Antibody recognition of a DUF1902 domain-containing protein from Methylococcaceae

The surface that this antibody Fv covers runs across the target's strands and connecting loops and onto a neighbouring helix. It offers acidic side chains, exposed backbone and a nonpolar patch beside an arginine. All structures and effects described here come from computation, and none has been confirmed by experiment.

Target sequence: MNQPLKISAQWDEEAHVWVATSNDVAGLAIEASTIDGLIERLKIVIPELMALNHQELTGDELPFMLDGFMTTRTHAH

Starting design: VH: EVQLQQSGADLVKPGASVKLSCTASGFSITDYLMHWVKQRPEQGLEWIGRINPEEDTTKYDPKFQGKATITTDTSSNTAYLQLSSLTSEDTAVYYCASSLQAMGWLLHYWGQGTSVTVSS VL: DIQMTQSPASLSASVGETVTITCRASGNINGRIAWYQQKQGKSPQLLVYSASYLADGVPSRFSGSGSGTQYSLKINSLQPEDFGSYYCQHEYNLVLTFGGGTKLEIK

In silico complex, binder last:
Amino acid sequence: MNQPLKISAQWDEEAHVWVATSNDVAGLAIEASTIDGLIERLKIVIPELMALNHQELTGDELPFMLDGFMTTRTHAH
Amino acid sequence: EVQLQQSGADLVKPGASVKLSCTASGFSITDYLMHWVKQRPEQGLEWIGRINPEEDTTKYDPKFQGKATITTDTSSNTAYLQLSSLTSEDTAVYYCASSLQAMGWLLHYWGQGTSVTVSS
Amino acid sequence: DIQMTQSPASLSASVGETVTITCRASGNINGRIAWYQQKQGKSPQLLVYSASYLADGVPSRFSGSGSGTQYSLKINSLQPEDFGSYYCQHEYNLVLTFGGGTKLEIK
Repeated sequence: MNQPLKISAQWDEEAHVWVATSNDVAGLAIEASTIDGLIERLKIVIPELMALNHQELTGDELPFMLDGFMTTRTHAH
Repeated sequence: EVQLQQSGADLVKPGASVKLSCTASGFSITDYLMHWVKQRPEQGLEWIGRINPEEDTTKYDPKFQGKATITTDTSSNTAYLQLSSLTSEDTAVYYCASSLQAMGWLLHYWGQGTSVTVSS
Repeated sequence: DIQMTQSPASLSASVGETVTITCRASGNINGRIAWYQQKQGKSPQLLVYSASYLADGVPSRFSGSGSGTQYSLKINSLQPEDFGSYYCQHEYNLVLTFGGGTKLEIK
């Protein structure tokens, strides 16, 4: 079973964006204001970056997993 | 073909402000992150900050918070750096640089640099 | 905050020699490091990204390596056009940080 590409997402409070990076996709650092938007951008750029980096592409699909954390607040009342 | 063309050298007085421009040709700045980098001879390269024109988001090195303001005008394909309350420490060459959106931390294209001199 | 300590600050070498420039981070940076060359009077140019990937058009005599907190740029068989300044660069939380630079002079 091929392991999915591991993508990490981190929320940046100052810039108000999610930032996706990866050790499996060289150079990757892409941002979006929402997780859904980040996923859509990742679907486009991952195969492009792997080709640019001369990284091996196997099969017809590139599975990836997105792992990330955010700490936030809400009103108590 | 792909170029970042920066504004010409500036001589300014202490306490004033200056606004530097960086115009892209061969690509749209909305497809890139636009960065500014300061260089004094003895201090090497210092990253000031960047803007994502598509998201309209900025990030600055803490040392330049309050000193630098980065903006864009997408209709003219231009990024700007405004420096306020100038002192002799602001005398430097200022580079604009662009990153591919997918590799936003890598400075792929660089302008020719703009010299700013703050005279007493 | 991650501090980048680049060494040596200056280096003299002859054409044909092999030189190594080192960058040490104050914490683990997981290979998120780039290297730039700046020739005298010119803008910097990207050489290496993600520790070991060569940018397009960069001669194969350049190579990057390292892991964790210690990274190196190696120039094999030094050529006259290789002298100038070299900078490592890291990114953390969208903030870019450059090393102090290494001035490479041809002896």

Residues are numbered sequentially along each chain, without a standard antibody scheme. At the start, heavy-chain CDR-H2 meets the target's charged Asp12, Glu14, Glu31 and Arg41. CDR-H3 pairs with the backbone of target Ala29 and reaches helical Val45 and Leu49. The light chain lies against the target's Ala26–Leu28 loop and the strand residues Gln10, Val19 and Thr21.

(1) Heavy-chain Gly104→Ala leaves computed binding essentially unchanged. This CDR-H3 position keeps its backbone hydrogen bond with target Ala29, and the new methyl group rests against the same residue. There appears to be room for it but little to gain, and the starting design stays in place.

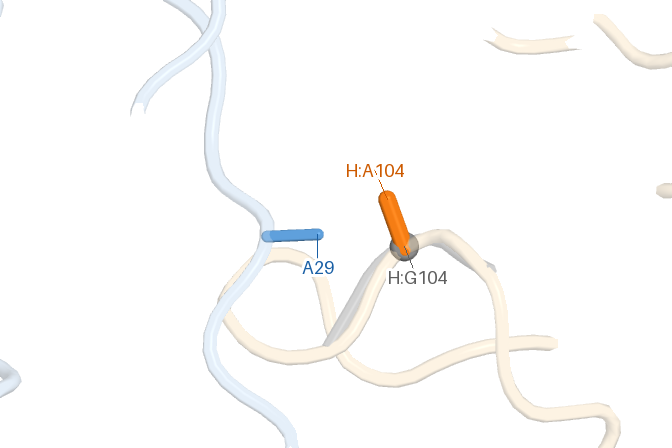
Heavy-chain Gly104→Ala beside target Ala29, with the old side chain in gray, the new one in orange and the target in blue. The close-ups each come from a single predicted structure, whose polar contacts are dashed; the text goes by what most predictions agree on, which may be fewer bonds.

(2) With light-chain Leu94→Met, computed binding holds level. Leucine in CDR-L3 lies against target Asp12 and Val19, whereas methionine touches only Val19, and heavy-chain Thr57 slips off target Val17. A flexible nonpolar chain seems an adequate substitute, though it is not adopted.

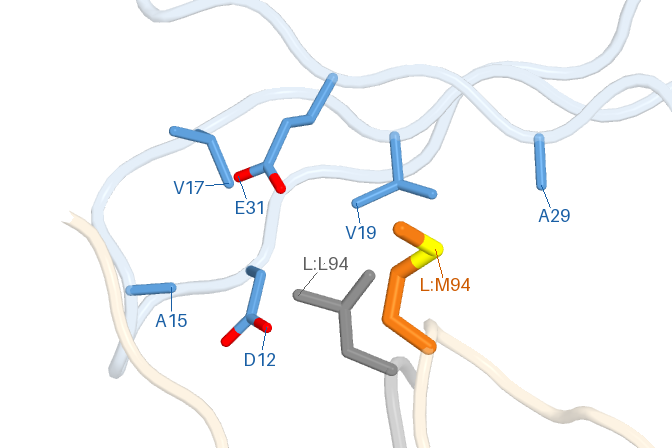
Light-chain Leu94→Met near target Asp12, Val19 and Glu31.

(3) Pairing heavy-chain Ala102→Tyr with light-chain Leu94→Tyr sends computed binding sharply down. Ala102 ordinarily fits against target Val45 and Leu49 while its backbone bonds to Ala29, but the mutant cannot be placed on the target with any certainty. An aromatic ring may be too large at either site, and the two effects cannot be separated.

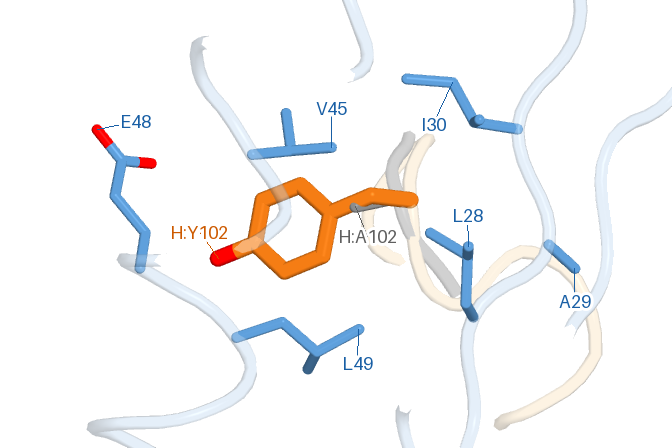
Heavy-chain Ala102→Tyr among target Ala29, Val45 and Leu49.

(4) Computed binding goes down with light-chain Ser50→Gly. This CDR-L2 serine touches target Ala26 and hydrogen-bonds to the backbone of Gly27, while glycine makes no lasting contact. A small hydroxyl side chain probably suits this loop because it can reach the exposed backbone without crowding it.

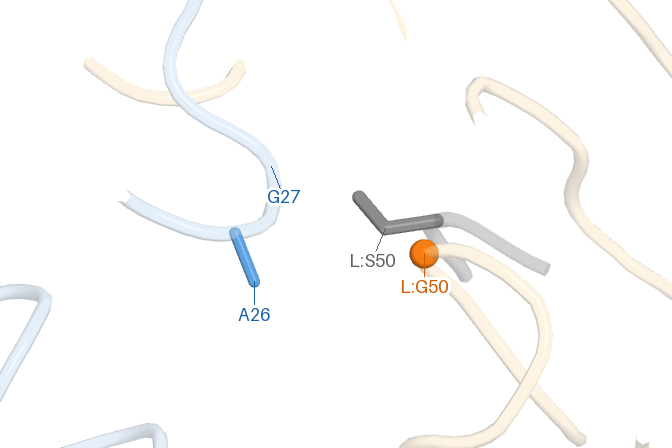
Light-chain Ser50→Gly next to target Ala26 and Gly27.

(5) Heavy-chain Lys59→Thr brings a steep fall in computed binding. The CDR-H2 lysine lies along target Asp12 and Glu14 and forms salt bridges with both. No reliable arrangement emerges for the mutant, plausibly because short, neutral threonine lacks the reach and charge to hold this acidic pair.

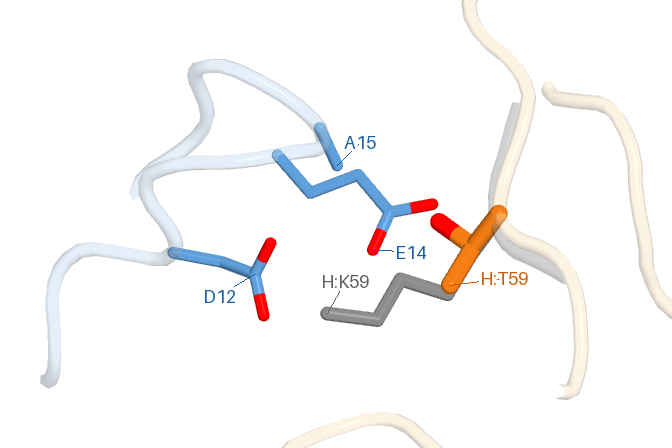
Heavy-chain Lys59→Thr, overlaid on the earlier design's pose, near target Asp12 and Glu14.

(6) On light-chain Leu94→His, computed binding goes far down. Histidine keeps the contact with target Val19, leaves Asp12 and hydrogen-bonds to Glu31. Heavy-chain Asn52 stops resting against Glu31, and Thr57 leaves target Val17. Since methionine gives up the Asp12 and Val17 contacts without harm, the likelier cost is intrusion at Glu31, which the heavy chain already engages.

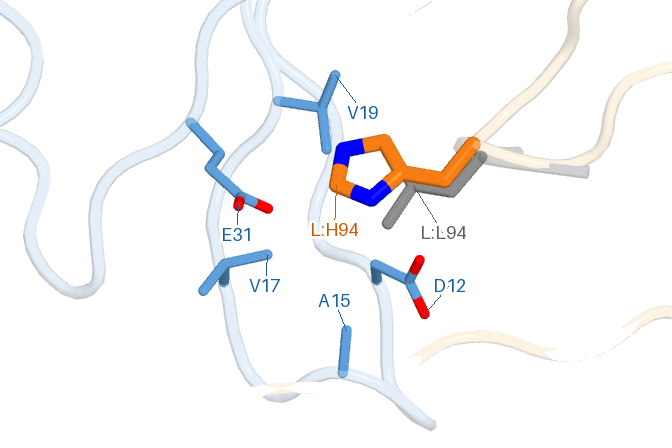
Light-chain Leu94→His among target Asp12, Val19 and Glu31.

(7) Together, heavy-chain Lys59→Arg and Met103→Val lower computed binding greatly. Arginine bridges to target Asp12 alone, abandoning Glu14, and valine keeps Leu49 but no longer reaches Gly27. Heavy-chain Ala102 also loses target Leu49, and light-chain Tyr49 loses its close fit against Ala26 and Asn53. Both mutations preserve chemical class while changing shape, and either could be responsible.

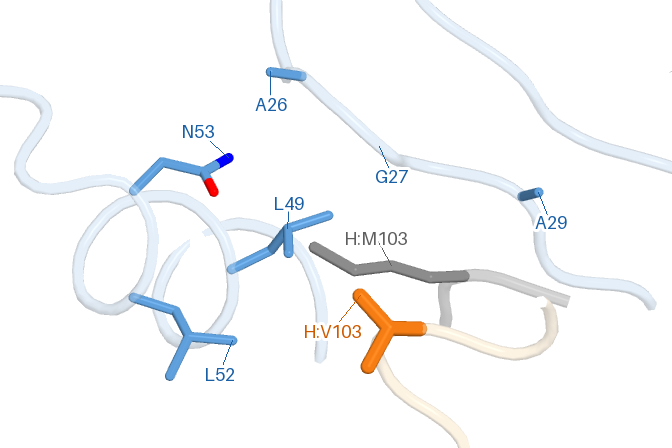
Heavy-chain Met103→Val near target Gly27 and Leu49.

(8) The mutant with heavy-chain Ala102→Gly and light-chain Leu94→Asn shows no real shift in computed binding. Glycine retains the backbone bond with target Ala29 but gives up Val45 and Leu49, while asparagine stays on Val19 and hydrogen-bonds to Asp12. Heavy-chain Trp105 and light-chain Arg32 lose their bonds to the target's loop backbone. Gains and losses may cancel, and the starting design remains the best so far.

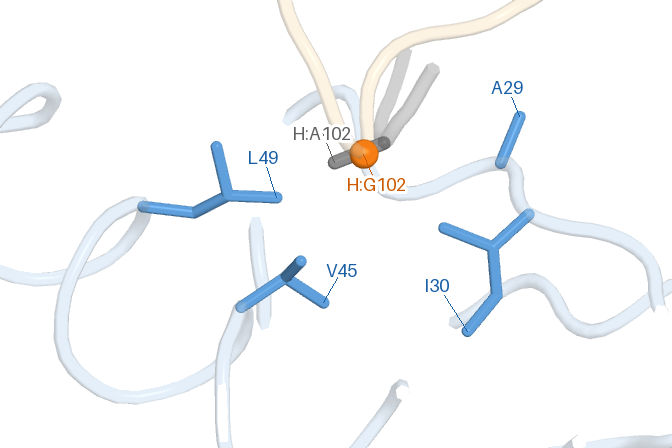
Heavy-chain Ala102→Gly near target Ala29, Val45 and Leu49.

(9) Light-chain Asn30→Glu with Asn93→Arg makes computed binding go up. Position 30 only grazes target Asn23 before and after, and position 93 trades a hydrogen bond to Gln10 for faint contact with Gln10 and Asp12. These contacts do not explain the gain, although arginine may benefit from the acidic surface nearby. Both mutations are carried forward.

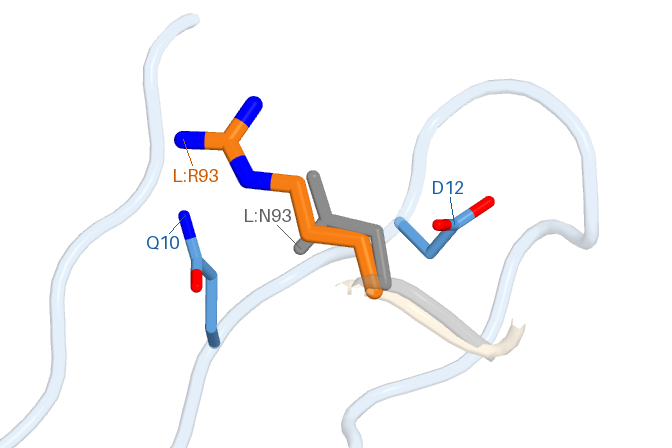
Light-chain Asn93→Arg beside target Gln10 and Asp12.

(10) Against this new best, computed binding drops heavily with heavy-chain Met103→His. Histidine still touches target Gly27 and Leu49, but a backbone bond that methionine makes with Ala29 in this design gives way to a hydrogen bond to the backbone of Ala26. Light-chain Tyr49 loses target Gly27, while heavy-chain Thr57 gains a bond to Glu31. A rigid, polar ring probably fits this partly nonpolar site less well than pliable methionine.

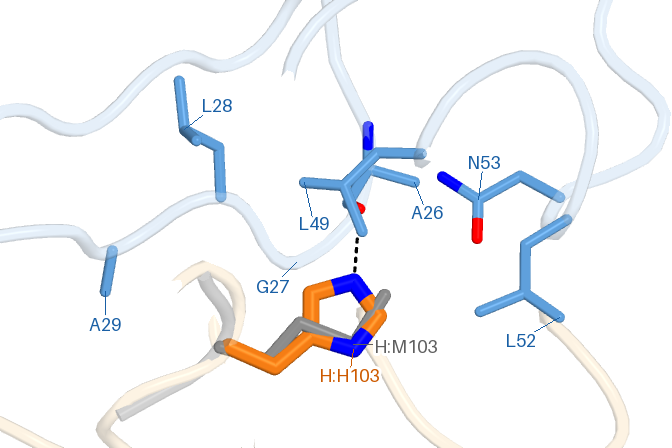
Heavy-chain Met103→His among target Ala26, Gly27, Ala29 and Leu49.

(11) Heavy-chain Thr57→Ser and Thr58→Ile jointly raise computed binding. Serine keeps threonine's contact with target Ala15, releases Val17 and hydrogen-bonds to Glu31, while position 58 stays at the fringe. Nearby, heavy-chain Glu55 gains contact with target Val17 and Ala32 and a bond to the backbone of Ser33. CDR-H2 may be settling more closely, though neither mutation can be credited alone. Both join the best design so far.

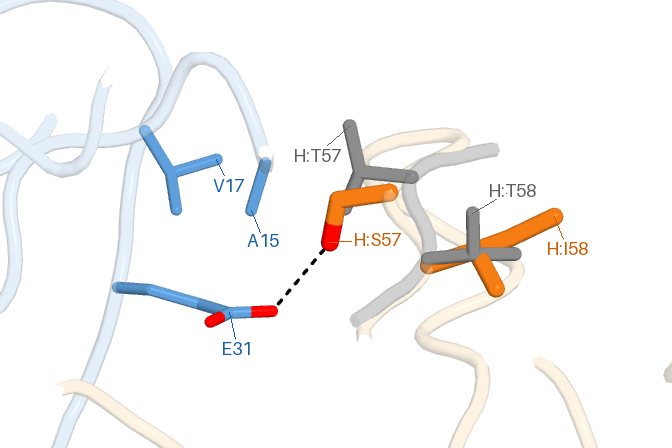
Heavy-chain Thr57→Ser and Thr58→Ile near target Ala15, Val17 and Glu31.

(12) Light-chain Leu94→Arg takes computed binding down. Arginine preserves the contacts with target Asp12 and Val19 and adds salt bridges to Asp12 and Glu31, but heavy-chain Lys59 and Gln65 each lose a contact with Glu14. The new charge probably competes for acids that heavy-chain Lys59 and Arg50 already pair with.

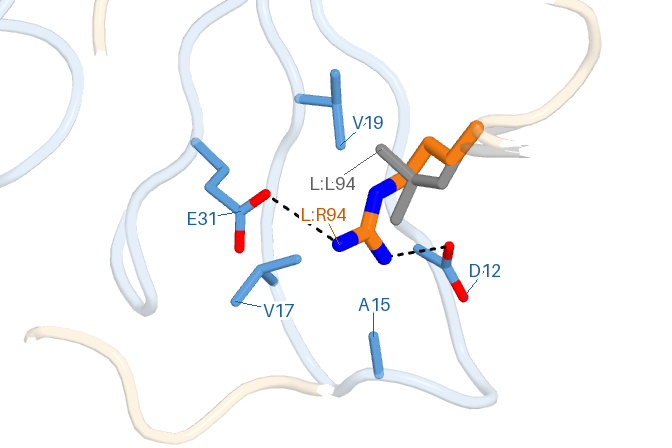
Light-chain Leu94→Arg among target Asp12, Val19 and Glu31.

(13) Computed binding goes up with heavy-chain Glu55→Leu. Glutamate's salt bridge to target Arg41, backbone bond to Ser33 and contact with Val17 disappear, and leucine lies against Glu31 and Ala32. Heavy-chain Ser57 shifts its hydrogen bond from target Glu31 to the backbone of Ala15. Because heavy-chain Glu54 still pairs with Arg41, the second acid may be dispensable, and leucine avoids placing a like charge near Glu31. The mutation is kept.

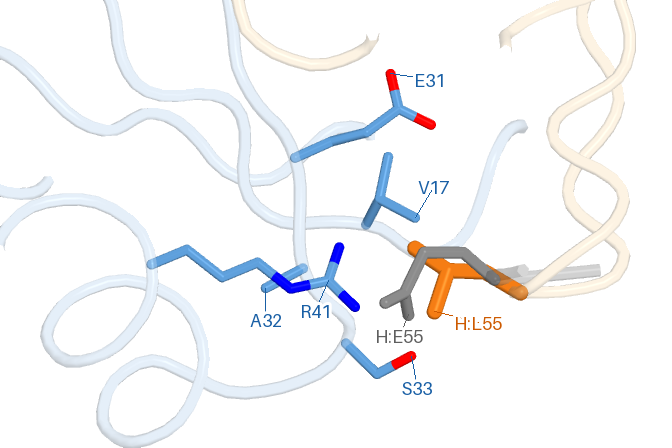
Heavy-chain Glu55→Leu near target Glu31, Ala32 and Arg41.

(14) Combining heavy-chain Ser57→Asn with light-chain Leu94→Phe reduces computed binding. Asparagine bonds to target Glu31 instead of Ala15, and phenylalanine leaves Asp12 to spread over Val19, Ala29, Ile30 and Glu31. Contacts appear elsewhere, with target Arg41, Leu52 and Gln55, but heavy-chain Lys59 loses Glu14 and Leu55 loses Ala32. Crowding around Glu31 may displace CDR-H2, through either mutation or both.

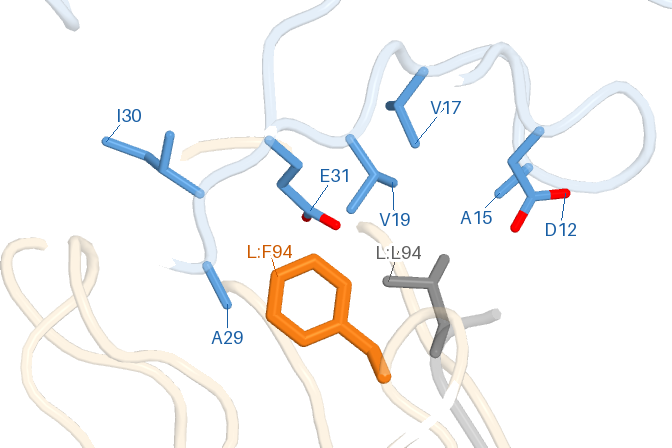
Light-chain Leu94→Phe among target Val19, Ala29, Ile30 and Glu31.

(15) Heavy-chain Leu55→Ser plus light-chain Tyr53→Arg makes computed binding go down. Serine lets go of target Glu31 and Ala32. Arginine keeps tyrosine's contacts with Ala26 and Asn53, adding Gln55 and a bond to the Asn53 backbone, but light-chain Tyr49 and Ser50 both come away from Ala26. Lost nonpolar contact at either site could account for the decline.

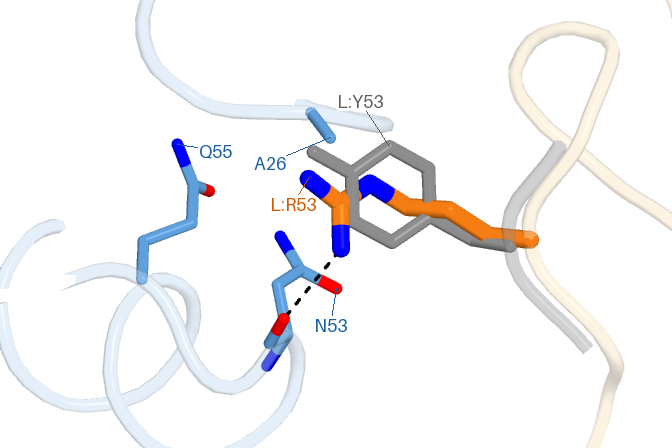
Light-chain Tyr53→Arg beside target Ala26, Asn53 and Gln55.

(16) After light-chain Glu30→Ser, computed binding is about the same. Glutamate hydrogen-bonds to target Asn23 in the best design so far, whereas serine scarcely reaches it. This peripheral bond seems to contribute little, and Glu30 stays.

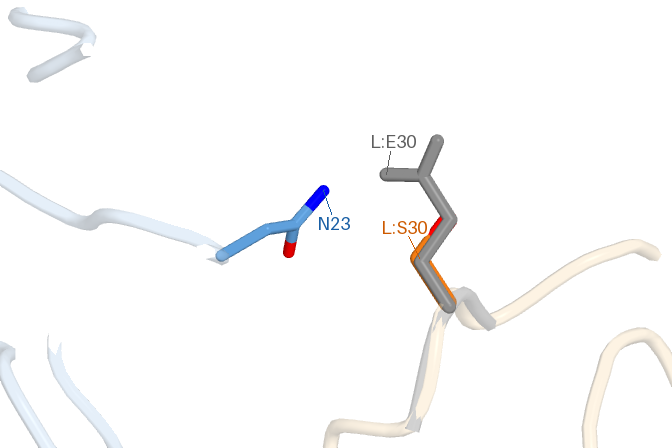
Light-chain Glu30→Ser next to target Asn23.

The best design overall is mutant 13, which carries heavy-chain Glu55→Leu, Thr57→Ser and Thr58→Ile with light-chain Asn30→Glu and Asn93→Arg. Its computed binding is far above that of the start, and its interface is predicted with confidence.

Final design: VH: EVQLQQSGADLVKPGASVKLSCTASGFSITDYLMHWVKQRPEQGLEWIGRINPELDSIKYDPKFQGKATITTDTSSNTAYLQLSSLTSEDTAVYYCASSLQAMGWLLHYWGQGTSVTVSS VL: DIQMTQSPASLSASVGETVTITCRASGNIEGRIAWYQQKQGKSPQLLVYSASYLADGVPSRFSGSGSGTQYSLKINSLQPEDFGSYYCQHEYRLVLTFGGGTKLEIK

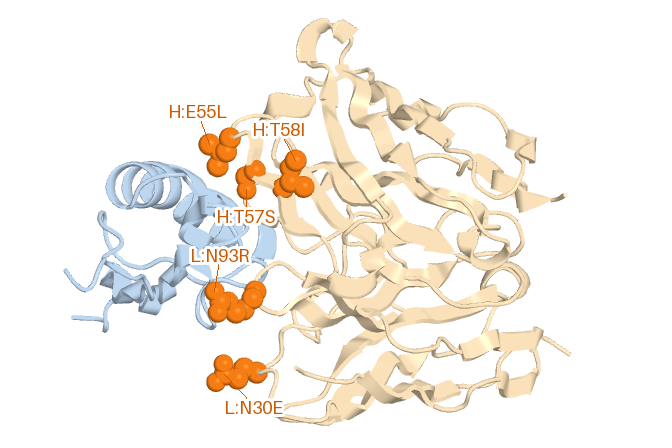
The whole final complex, with the target in pale blue, the binder in pale orange and the side chains that differ from the start as orange spheres.

The predictions favor a binder that gives the target's charges well-placed partners: heavy-chain Lys59 for Asp12 and Glu14, Arg50 and Asn52 for Glu31, and Glu54 for Arg41. Beside them, heavy-chain position 55 does better with nonpolar leucine on target Glu31 and Ala32 than with another acid. The Ser57 and Ile58 pair in the heavy chain and the Glu30 and Arg93 pair in the light chain each help, with individual shares unresolved.

Along the target's Ala26–Ala29 stretch, the models favor backbone pairing through small residues at heavy-chain 102 and 104, flexible methionine at 103 reaching Leu49, and the hydroxyl of light-chain Ser50. Light-chain 94 suits a moderately sized, uncharged side chain on target Val19. The changes to avoid are rings or positive charge at light-chain 94, a polar ring at heavy-chain 103, and removal of the Lys59 charge or Ser50 side chain. On this surface, an added hydrogen bond or salt bridge often fails to raise computed binding when neighbouring contacts are lost.